# Antibody Fv against an ArsR family transcriptional regulator

The target is an ArsR family transcriptional regulator from the FCB group, possibly a single domain of it.

Target sequence: MIKVVMVDIDFEVEAQILKALAHPTRLRIIEILQQEPICVKHIGGLMDVPQANLSQHLSILRNCGIVSCSRDGNRICYSIRDSRAAHILAVLKDHAFDQSV

Starting Fv: VH: QVQLVQSGAELKKPGASVKLSCKASGYTFTDYYMSWVKQATGQGLEWIGEINPKSGKAYYNEKFKGRATLTADKSTSTAYMELRSLRSEDSAVYFCAREDKYGALDIWGTGTTVTVSS VL: DIQMTQSPSSLSASVGDRVTITCKASDHIDDFIAWYQQKPGQAPRLLISGLAPGITGVPSRFSGSGTGKDYTLTISSLQPEDFATYYCQQAYGEPITFGGGTKVEIK

Predicted complex (target, then binder):
Amino acid sequence: MIKVVMVDIDFEVEAQILKALAHPTRLRIIEILQQEPICVKHIGGLMDVPQANLSQHLSILRNCGIVSCSRDGNRICYSIRDSRAAHILAVLKDHAFDQSV
Amino acid sequence: QVQLVQSGAELKKPGASVKLSCKASGYTFTDYYMSWVKQATGQGLEWIGEINPKSGKAYYNEKFKGRATLTADKSTSTAYMELRSLRSEDSAVYFCAREDKYGALDIWGTGTTVTVSS
Amino acid sequence: DIQMTQSPSSLSASVGDRVTITCKASDHIDDFIAWYQQKPGQAPRLLISGLAPGITGVPSRFSGSGTGKDYTLTISSLQPEDFATYYCQQAYGEPITFGGGTKVEIK
């Protein structure tokens, strides 16, 4: 009698992570945060997009657990919480580099 | 047990200064910002400012800048607020409160009543 | 300064009712929101920080929701001890600012 091997990957959770990253602005946010945590008075100064738009994208990333934020005096600090986002972006960058050479 | 113990009530005349204290216990004093909040009788809440006890850096509501001074003594785990050139509208209860990572005030002192009268 | 417009200024409700209190910020505050309960003669008490549940000693009937500029405190089943004034607060911008308060009276 052959036992069925159970798959232990939860594709629903992994799909939610990918869905949260499936936007140019959110990928750019991850790229900025990948180097180190960023503390700013206003995140709109980091990118050429309206602050309302940035706020929506940050909310999506935060609600999925991809980024975290905290207050430090008059600055708001953001960092990557879930390393899957950084790893996915790294894979995308490696693919683009391979095609350019 | 996390506590903020504030100094006792103050009765002052217009033009005087007052220095209020807030002694922290039950947590690492230098790990959290300390806010100061004013509440006049029957009124809402007004933020005065905050201090980082680790660095001594303070940030102020513009309404109080120039009259309020926030300090912290790491060795005694005590935050201070000095308010100069007192006026009758400074009569209020003054709270110190610890900030969490979102800037929410998770632990409050019991308040110090300041009364300014001629 | 980011203004917090809280509504209603007062309300009356019965024990067991679902109560909602709203705050609208004049600019995006990115979930840097807090909610407080204050009873006469007492310091305010933190109920909700950053929409997160689980603050020690706060009943689960209190919950926060919202995004961007629009935030709501919900009391799912009002209890007699919930008679108090409630305040919202933002900490995204400097200065930290509070809503004007909502007085909850129990019928």
């Amino acid at each position: 009698m052959i036992k069925v091997v159970m798959v232990d990957i939860d594709f629903e959770v992994e799909a939610q992570i990918l869905k949260a990253l499936a936007h140019p602005t959110r990928l750019r946010i991850i790229e900025i945060l990948q180097q180190e945590p960023i503390c700013v008075k206003h995140i709109g100064g980091l990118m050429d997009v309206p602050q309302a738009n940035l706020s929506q994208h940050l909310s999506i990333l935060r609600n999925c657990g991809i980024v975290s934020c905290s207050r430090d005096g008059n600055r708001i600090c953001y960092s990557i919480r879930d390393s899957r986002a950084a790893h996915i972006l790294a894979v995308l960058k490696d693919h683009a580099f391979d095609q350019s050479v | 047990q996390v506590q903020l113990v504030q100094s006792g009530a103050e009765l002052k005349k217009p033009g005087a200064s007052v220095k209020l204290s807030c002694k922290a216990s039950g947590y690492t004093f230098t790990d959290y910002y300390m806010s100061w909040v004013k509440q006049a009788t029957g009124q809402g809440l007004e933020w005065i400012g905050e201090i980082n006890p680790k660095s001594g850096k303070a940030y102020y509501n513009e309404k109080f800048k120039g009259r309020a001074t926030l300090t912290a003594d790491k060795s005694t785990s005590t935050a201070y607020m000095e308010l100069r050139s007192l006026r009758s509208e400074d009569s209020a209860v003054y709270f110190c409160a610890r900030e969490d990572k979102y800037g929410a005030l998770d632990i409050w002192g019991t308040g110090t009543t300041v009364t300014v009268s001629s | 300064d980011i203004q917090m417009t809280q509504s209603p200024s007062s309300l009356s409700a019965s024990v067991g009712d679902r109560v909602t209190i709203t705050c609208k910020a004049s600019d995006h505050i990115d979930d840097f929101i807090a909610w407080y309960q204050q009873k006469p003669g007492q310091a305010p008490r933190l109920l909700i920080s950053g929409l997160a549940p689980g603050i020690t000693g706060v009943p689960s009937r209190f919950s926060g929701s919202g995004t961007g500029k629009d935030y709501t405190l919900t009391i799912s089943s009002l209890q007699p001890e919930d008679f108090a004034t409630y305040y919202c607060q933002q900490a995204y911008g400097e200065p930290i600012t509070f809503g004007g308060g909502t007085k909850v009276e129990i019928k």

All structures and outcomes here are computed predictions, untested by experiment.

## CDR-H3 and its surroundings

Step 1 changes H:lysine 101 to threonine, H:tyrosine 102 to alanine and L:glutamate 94 to aspartate. (H: and L: mark the heavy and light chains, target residues have no prefix, and numbering is sequential along each chain.) Judged against the starting design, predicted binding is greatly diminished. In that design, H:Lys101 rests on Ser70 and forms a main-chain hydrogen bond with Arg71, H:Tyr102 grazes Cys69 and Arg71, and L:Glu94 touches Asn74. The three shorter side chains may leave gaps, but the variant has no reliable pose to check.

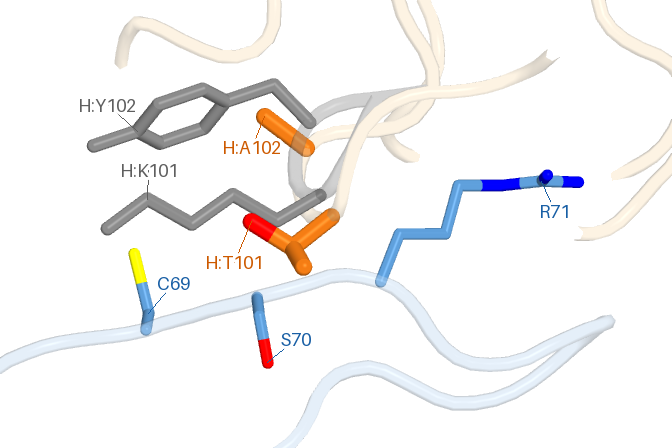
H:Lys101 to threonine and H:Tyr102 to alanine, overlaid on the earlier pose by Cys69, Ser70 and Arg71, with old side chains gray, new ones orange and target residues blue. Dashes in these pictures mark polar contacts in a single prediction; the description keeps to bonds found in a majority of the models.

Step 2, H:glutamate 99 to glutamine, gives a predicted affinity gain and becomes the incumbent, the best design so far. A salt bridge to Arg71 fades to a faint contact, and L:His28 leaves Ser55, so the contacts do not explain the gain. With H:Glu50 already paired to Arg71, a second acid may cost more to desolvate than it returns.

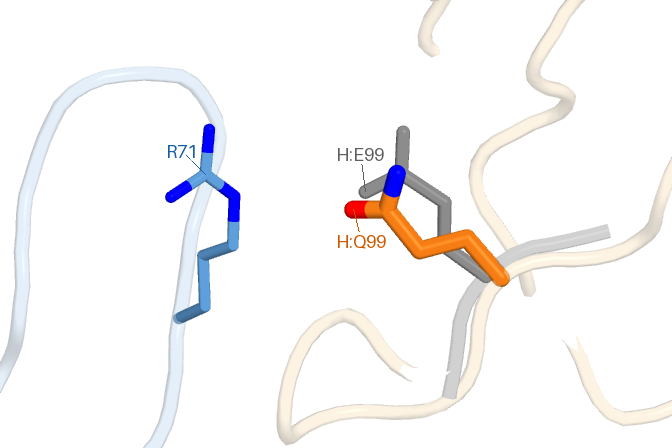
H:Glu99 to glutamine beside Arg71.

## The heavy chain along target residues 71 to 74

Step 3 takes H:tyrosine 33 to lysine and H:glycine 103 to glutamine. The pair badly hurts predicted binding, and no dependable pose emerges. H:Tyr33 lies against Asp72 and Gly73, hydrogen bonding to the first and to the backbone of the second. Lysine lacks that flat ring, while glutamine adds bulk where glycine just reaches Arg71. Either could be responsible.

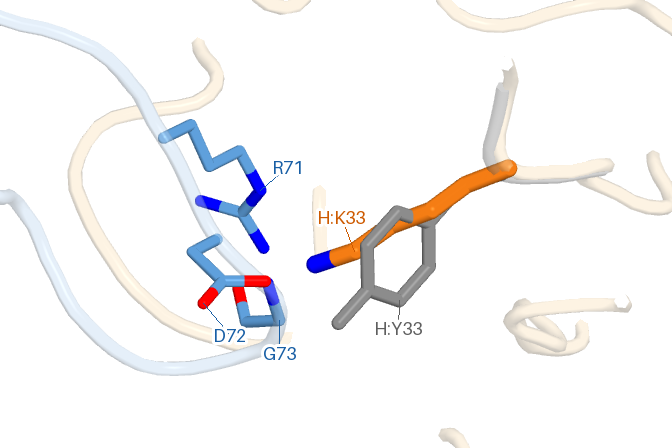
H:Tyr33 to lysine, overlaid on the earlier pose near Arg71, Asp72 and Gly73.

Upon mutating H:tyrosine 33 to leucine, H:glycine 103 to aspartate and L:aspartate 30 to serine in step 4, the complex is predicted to form far less readily. Its geometry is uncertain. Leucine cannot make the tyrosine's hydrogen bonds, aspartate may crowd the space by Arg71 despite its complementary charge, and serine may not preserve the L:Asp30 hydrogen bond to Ser55.

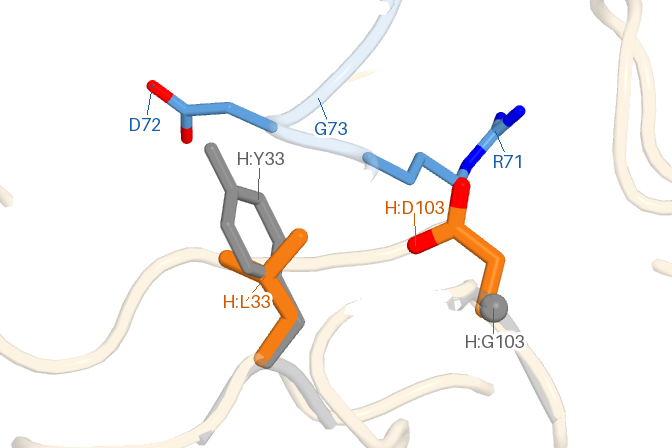
H:Tyr33 to leucine and H:Gly103 to aspartate, overlaid on the earlier pose near Arg71, Asp72 and Gly73.

Step 5 combines H:tyrosine 59 to histidine, H:glutamine 99 to tyrosine and H:tyrosine 102 to methionine. Against the incumbent, predicted binding is diminished. The smaller ring at H:59 keeps Asn74 but loses Gly73, while the other two positions remain marginal contacts. H:Glu50 gains contacts with Gly73 and Asn74, but H:Tyr33 loses its bond to Gly73, H:Lys101 leaves Ser70 and L:Glu94 leaves Asn74. The fit along this stretch appears looser overall.

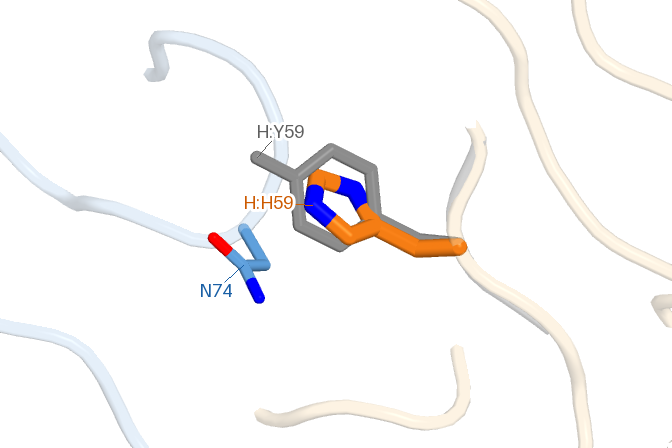
H:Tyr59 to histidine by Asn74, with the old binder overlaid on the new pose.

Step 6, H:glutamate 50 to asparagine with L:glycine 50 to glutamate, gives a predicted affinity loss. Asparagine gives up the salt bridge to Arg71 and only brushes Gly73, and L:50 makes no lasting contact in either form. New contacts from L:His28 to Ser55 and L:Asp30 to Ser59 do not compensate. Removing Arg71's remaining salt bridge is the likelier cause.

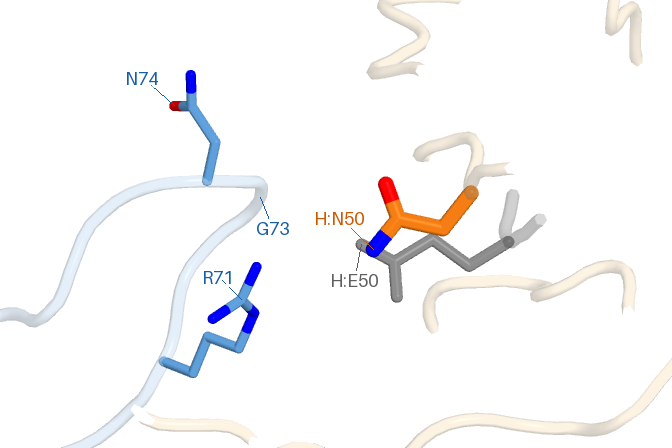
H:Glu50 to asparagine near Arg71, Gly73 and Asn74.

## CDR-L1, CDR-L3 and the face around Ile76

Step 7 brings L:aspartate 30 to glutamate, L:tyrosine 92 to phenylalanine and L:isoleucine 96 to arginine. Together they severely hurt predicted binding and leave the pose uncertain. In the incumbent, L:Tyr92 sits against Ile43 and Ile76 and hydrogen bonds to the Ile43 backbone, which phenylalanine's side chain cannot do. Glutamate lengthens the partner of Ser55, and arginine puts a potentially repulsive charge where L:Ile96 meets Arg71.

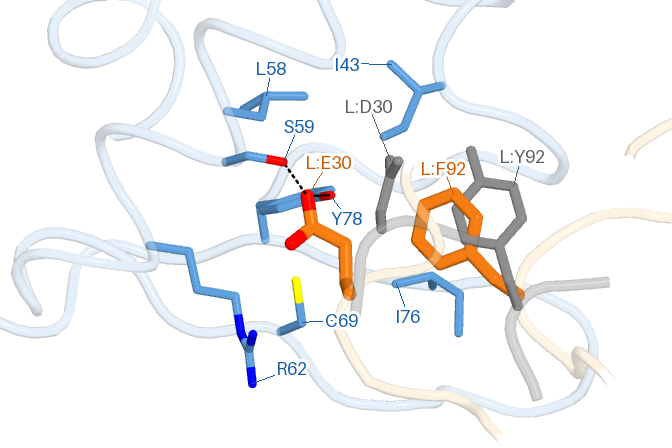
L:Asp30 to glutamate and L:Tyr92 to phenylalanine, with target residues including Ile43, Ser59, Arg62 and Ile76.

With H:lysine 101 to glutamine, L:aspartate 30 to leucine and L:alanine 91 to glutamine in step 8, the modelled complex forms much less readily. No trustworthy pose is available. Leucine cannot hydrogen bond to Ser55. H:101 and L:91 both bind Arg71 through their main chains, which new side chains could disturb, especially a larger one replacing alanine.

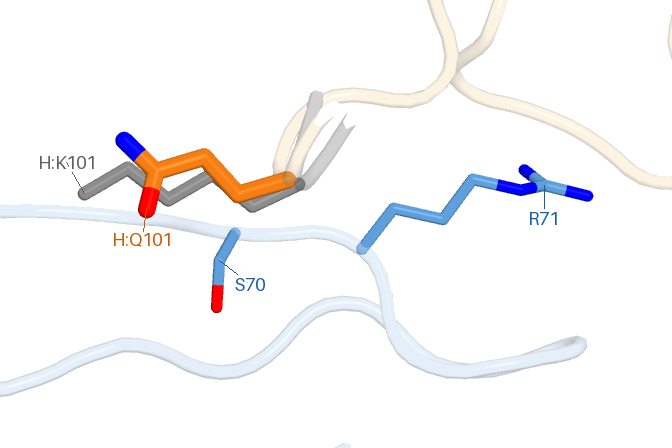
H:Lys101 to glutamine, overlaid on the earlier pose by Ser70 and Arg71.

Step 9 changes H:aspartate 100 to threonine, L:glycine 54 to aspartate and L:tyrosine 92 to arginine. Judged against the incumbent, predicted binding improves, and all three carry forward. Only L:92 holds a steady target contact. Arginine stays against Ile76 and trades the Ile43 contacts for a hydrogen bond to the Lys41 backbone, suggesting that a long side chain with a polar tip suits this spot. L:His28 regains Ser55, and H:Tyr33 loses its packing against Asp72. The other two mutations may contribute indirectly.

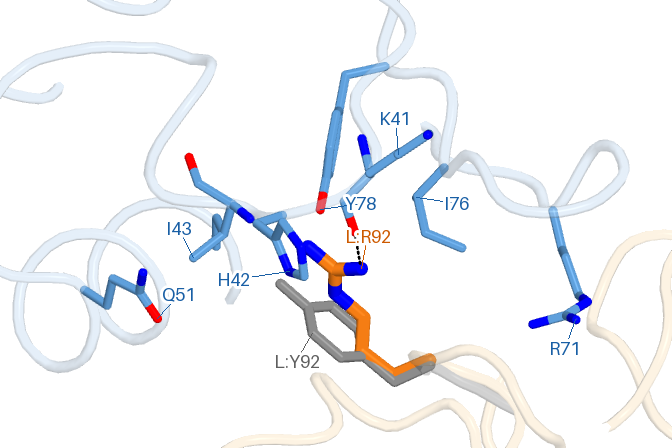
L:Tyr92 to arginine among target residues including Lys41, His42, Ile43 and Ile76.

Step 10, H:tyrosine 33 to valine with L:phenylalanine 32 to tyrosine, gives a large predicted affinity loss. The variant settles into no clear pose. Valine cannot reproduce the hydrogen bonds to Asp72 and Gly73, and tyrosine adds a hydroxyl to the ring that covers Cys69, Ser70 and Ile76.

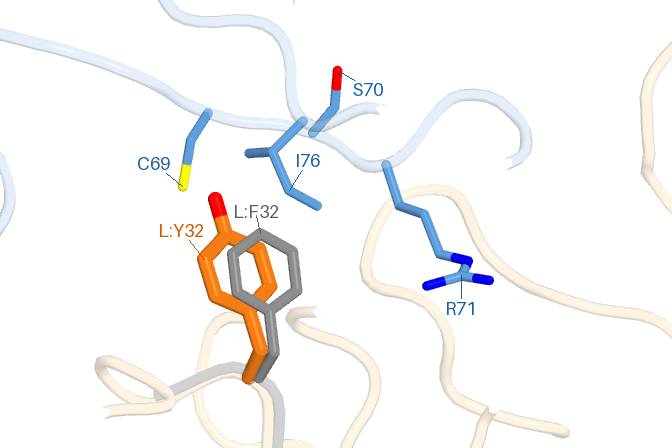
L:Phe32 to tyrosine, overlaid on the earlier pose by Cys69, Ser70, Arg71 and Ile76.

Step 11 looks at L:phenylalanine 32 to tyrosine alone. It sharply hurts predicted binding. The ring keeps Ile76 but loses Cys69 and Ser70, and L:His28 leaves Ser55, although H:Gln99 gains a hydrogen bond to Arg71. The site seems to have little room for the hydroxyl. This mutation could account for step 10 without any effect from the valine.

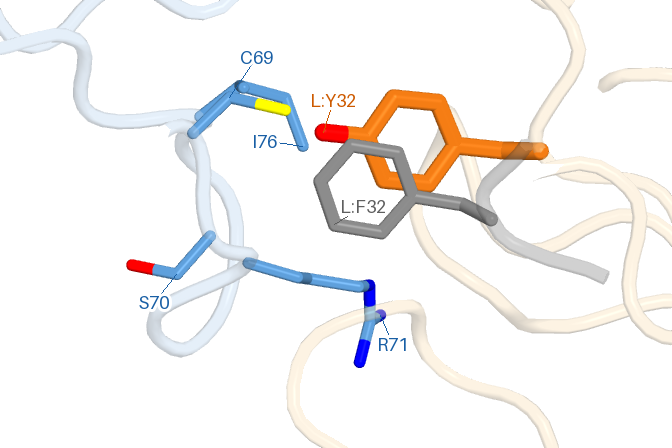
L:Phe32 to tyrosine beside Cys69, Ser70, Arg71 and Ile76.

Upon changing L:phenylalanine 32 to tryptophan, L:arginine 92 to phenylalanine and L:isoleucine 96 to leucine in step 12, the complex is expected to form far less readily. Tryptophan keeps the old ring's contacts and adds Arg71, but L:Phe92 loses the Lys41 hydrogen bond and L:Leu96 scarcely reaches Arg71. H:Tyr33 and L:Asp30 gain some packing, while L:His28 loses Ala52 and Ser55. The bigger ring may displace CDR-L1, though its effect is not isolated.

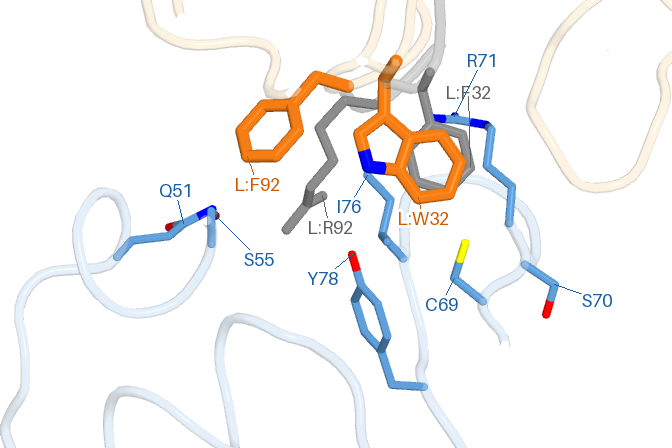
L:Phe32 to tryptophan and L:Arg92 to phenylalanine, with target residues including Ser55, Cys69, Ser70, Arg71 and Ile76.

## CDR-H3 and the neighbouring loops

Step 13 pairs H:glycine 103 to glutamate with L:aspartate 27 to asparagine. Relative to the incumbent, predicted binding is greatly diminished, with no reliable pose. The original residues only skim Arg71 and Gln51, respectively. Glutamine, aspartate and glutamate at H:103 all accompany large losses, suggesting a need for glycine's small size or flexibility, though none is tested alone.

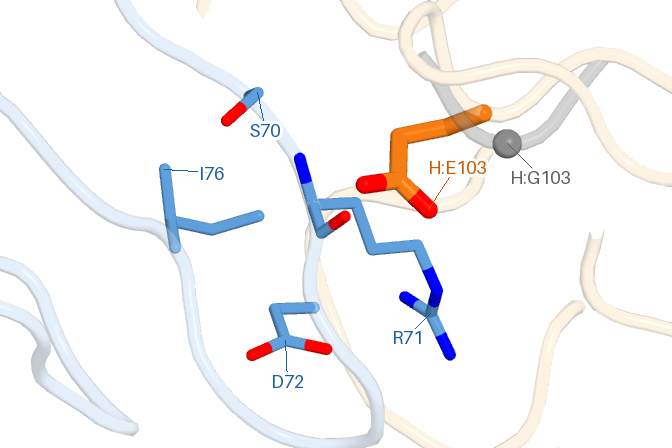
H:Gly103 to glutamate, overlaid on the earlier pose near Ser70, Arg71, Asp72 and Ile76.

Step 14, H:lysine 101 to proline, gives a steep drop in predicted affinity. The pose shifts, and the residue leaves Ser70 and Arg71 to touch Lys41 and bond to Gln51 through its backbone. H:Tyr33 loses its bond to Gly73, H:Tyr59 leaves Gly73 and L:His28 leaves Ala52, while L:Asp30 picks up Ser59. Proline has no amide hydrogen and constrains the loop, which probably prevents main-chain pairing with Arg71.

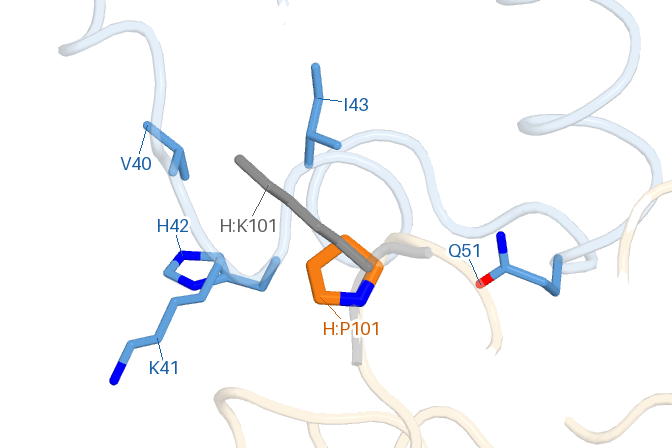
H:Lys101 to proline near Val40 to Ile43 and Gln51, with the old binder overlaid on the new pose.

Step 15 takes H:leucine 105 to phenylalanine and L:proline 95 to threonine. The pair helps predicted binding, and the variant becomes the incumbent. Neither position contacts the target steadily, before or after. However, H:Tyr33 packs against Asp72 again, H:Glu50 reaches Gly73 and L:Arg92 reaches His42. One or both mutations may adjust how the loops sit.

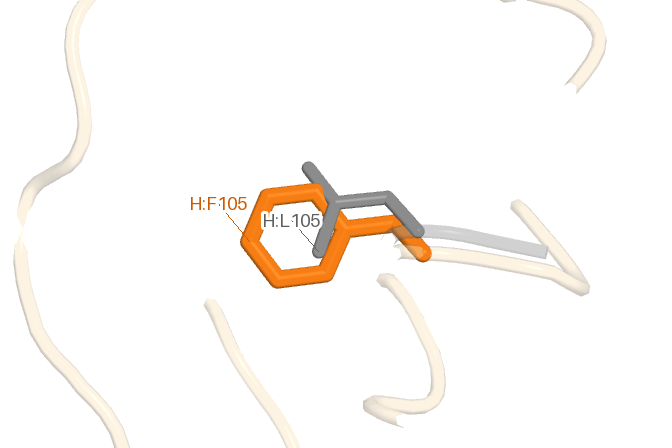
H:Leu105 to phenylalanine, with no target residue close enough to draw.

With H:tyrosine 33 to phenylalanine, H:tyrosine 102 to tryptophan and L:leucine 51 to tyrosine in step 16, the modelled complex forms less readily. H:Phe33 stays on Gly73 but loses both hydrogen bonds and its Asp72 contact, and L:Arg92 loses a contact with Ile43. H:Trp102 gains a bond to the Cys69 backbone, while L:Tyr51 keeps leucine's contact with Arg62, adds a hydrogen bond to it and reaches Cys69. The missing H:33 hydroxyl plausibly outweighs these additions.

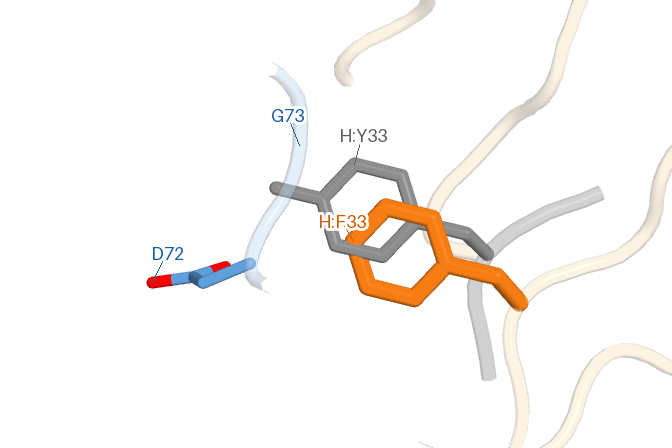
H:Tyr33 to phenylalanine beside Asp72 and Gly73.

Step 17 changes H:tyrosine 33 to alanine, H:glutamate 50 to alanine and H:lysine 101 to asparagine. Judged against the incumbent, predicted binding is diminished. Neither alanine holds the target, so their contacts with Asp72 and Gly73 and the Arg71 salt bridge are gone. Asparagine loses Ser70 but keeps the main-chain bond to Arg71, which therefore does not require lysine.

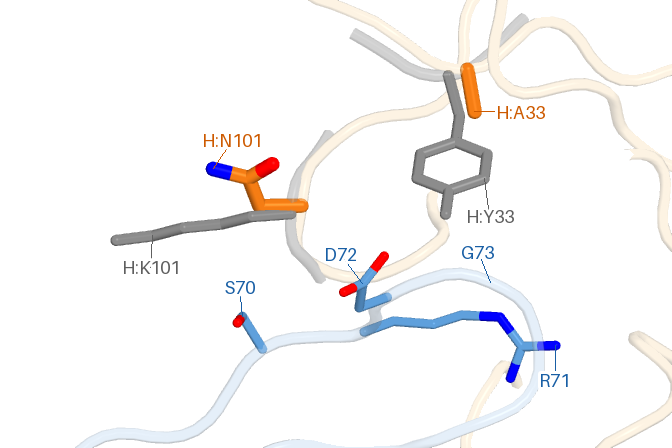
H:Lys101 to asparagine and H:Tyr33 to alanine along Ser70 to Gly73.

## The resulting Fv

The best design overall comes from step 15 and carries H:Gln99, H:Thr100, H:Phe105, L:Asp54, L:Arg92 and L:Thr95. It is predicted to bind far better than the starting Fv, with moderate confidence in the modelled interface.

Final Fv: VH: QVQLVQSGAELKKPGASVKLSCKASGYTFTDYYMSWVKQATGQGLEWIGEINPKSGKAYYNEKFKGRATLTADKSTSTAYMELRSLRSEDSAVYFCARQTKYGAFDIWGTGTTVTVSS VL: DIQMTQSPSSLSASVGDRVTITCKASDHIDDFIAWYQQKPGQAPRLLISGLAPDITGVPSRFSGSGTGKDYTLTISSLQPEDFATYYCQQARGETITFGGGTKVEIK

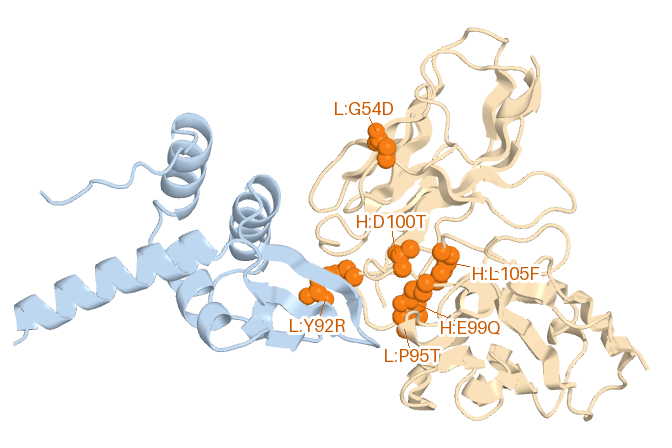
The final complex, with the target pale blue, the binder pale orange and side chains that differ from the start as orange spheres.

## What the target wants

The predictions favor an interface centred on Arg71. It takes a salt bridge from H:Glu50, nonpolar packing from L:Ile96, and hydrogen bonds from the main chains of H:Lys101, L:Ala91, L:Gly93 and L:Glu94. Neutral glutamine is preferred to a second acid at H:99.

On one side, Asp72 to Asn74 appear to suit tyrosines at H:33 and H:59, with the H:33 hydroxyl supplying hydrogen bonds. On the other, Cys69, Ser70 and Ile76 favor phenylalanine at L:32, and L:92 seems to need a long hydrogen-bond donor spanning Ile76 and the backbone around Lys41. The acids L:Asp30 and L:Asp31 pair with Ser55 and Arg62.

The clearest things to avoid are tyrosine at L:32 and proline at H:101, each a large predicted loss alone. Combined mutations also argue, less directly, against side chains at H:103 and against replacing H:Tyr33 or H:Glu50.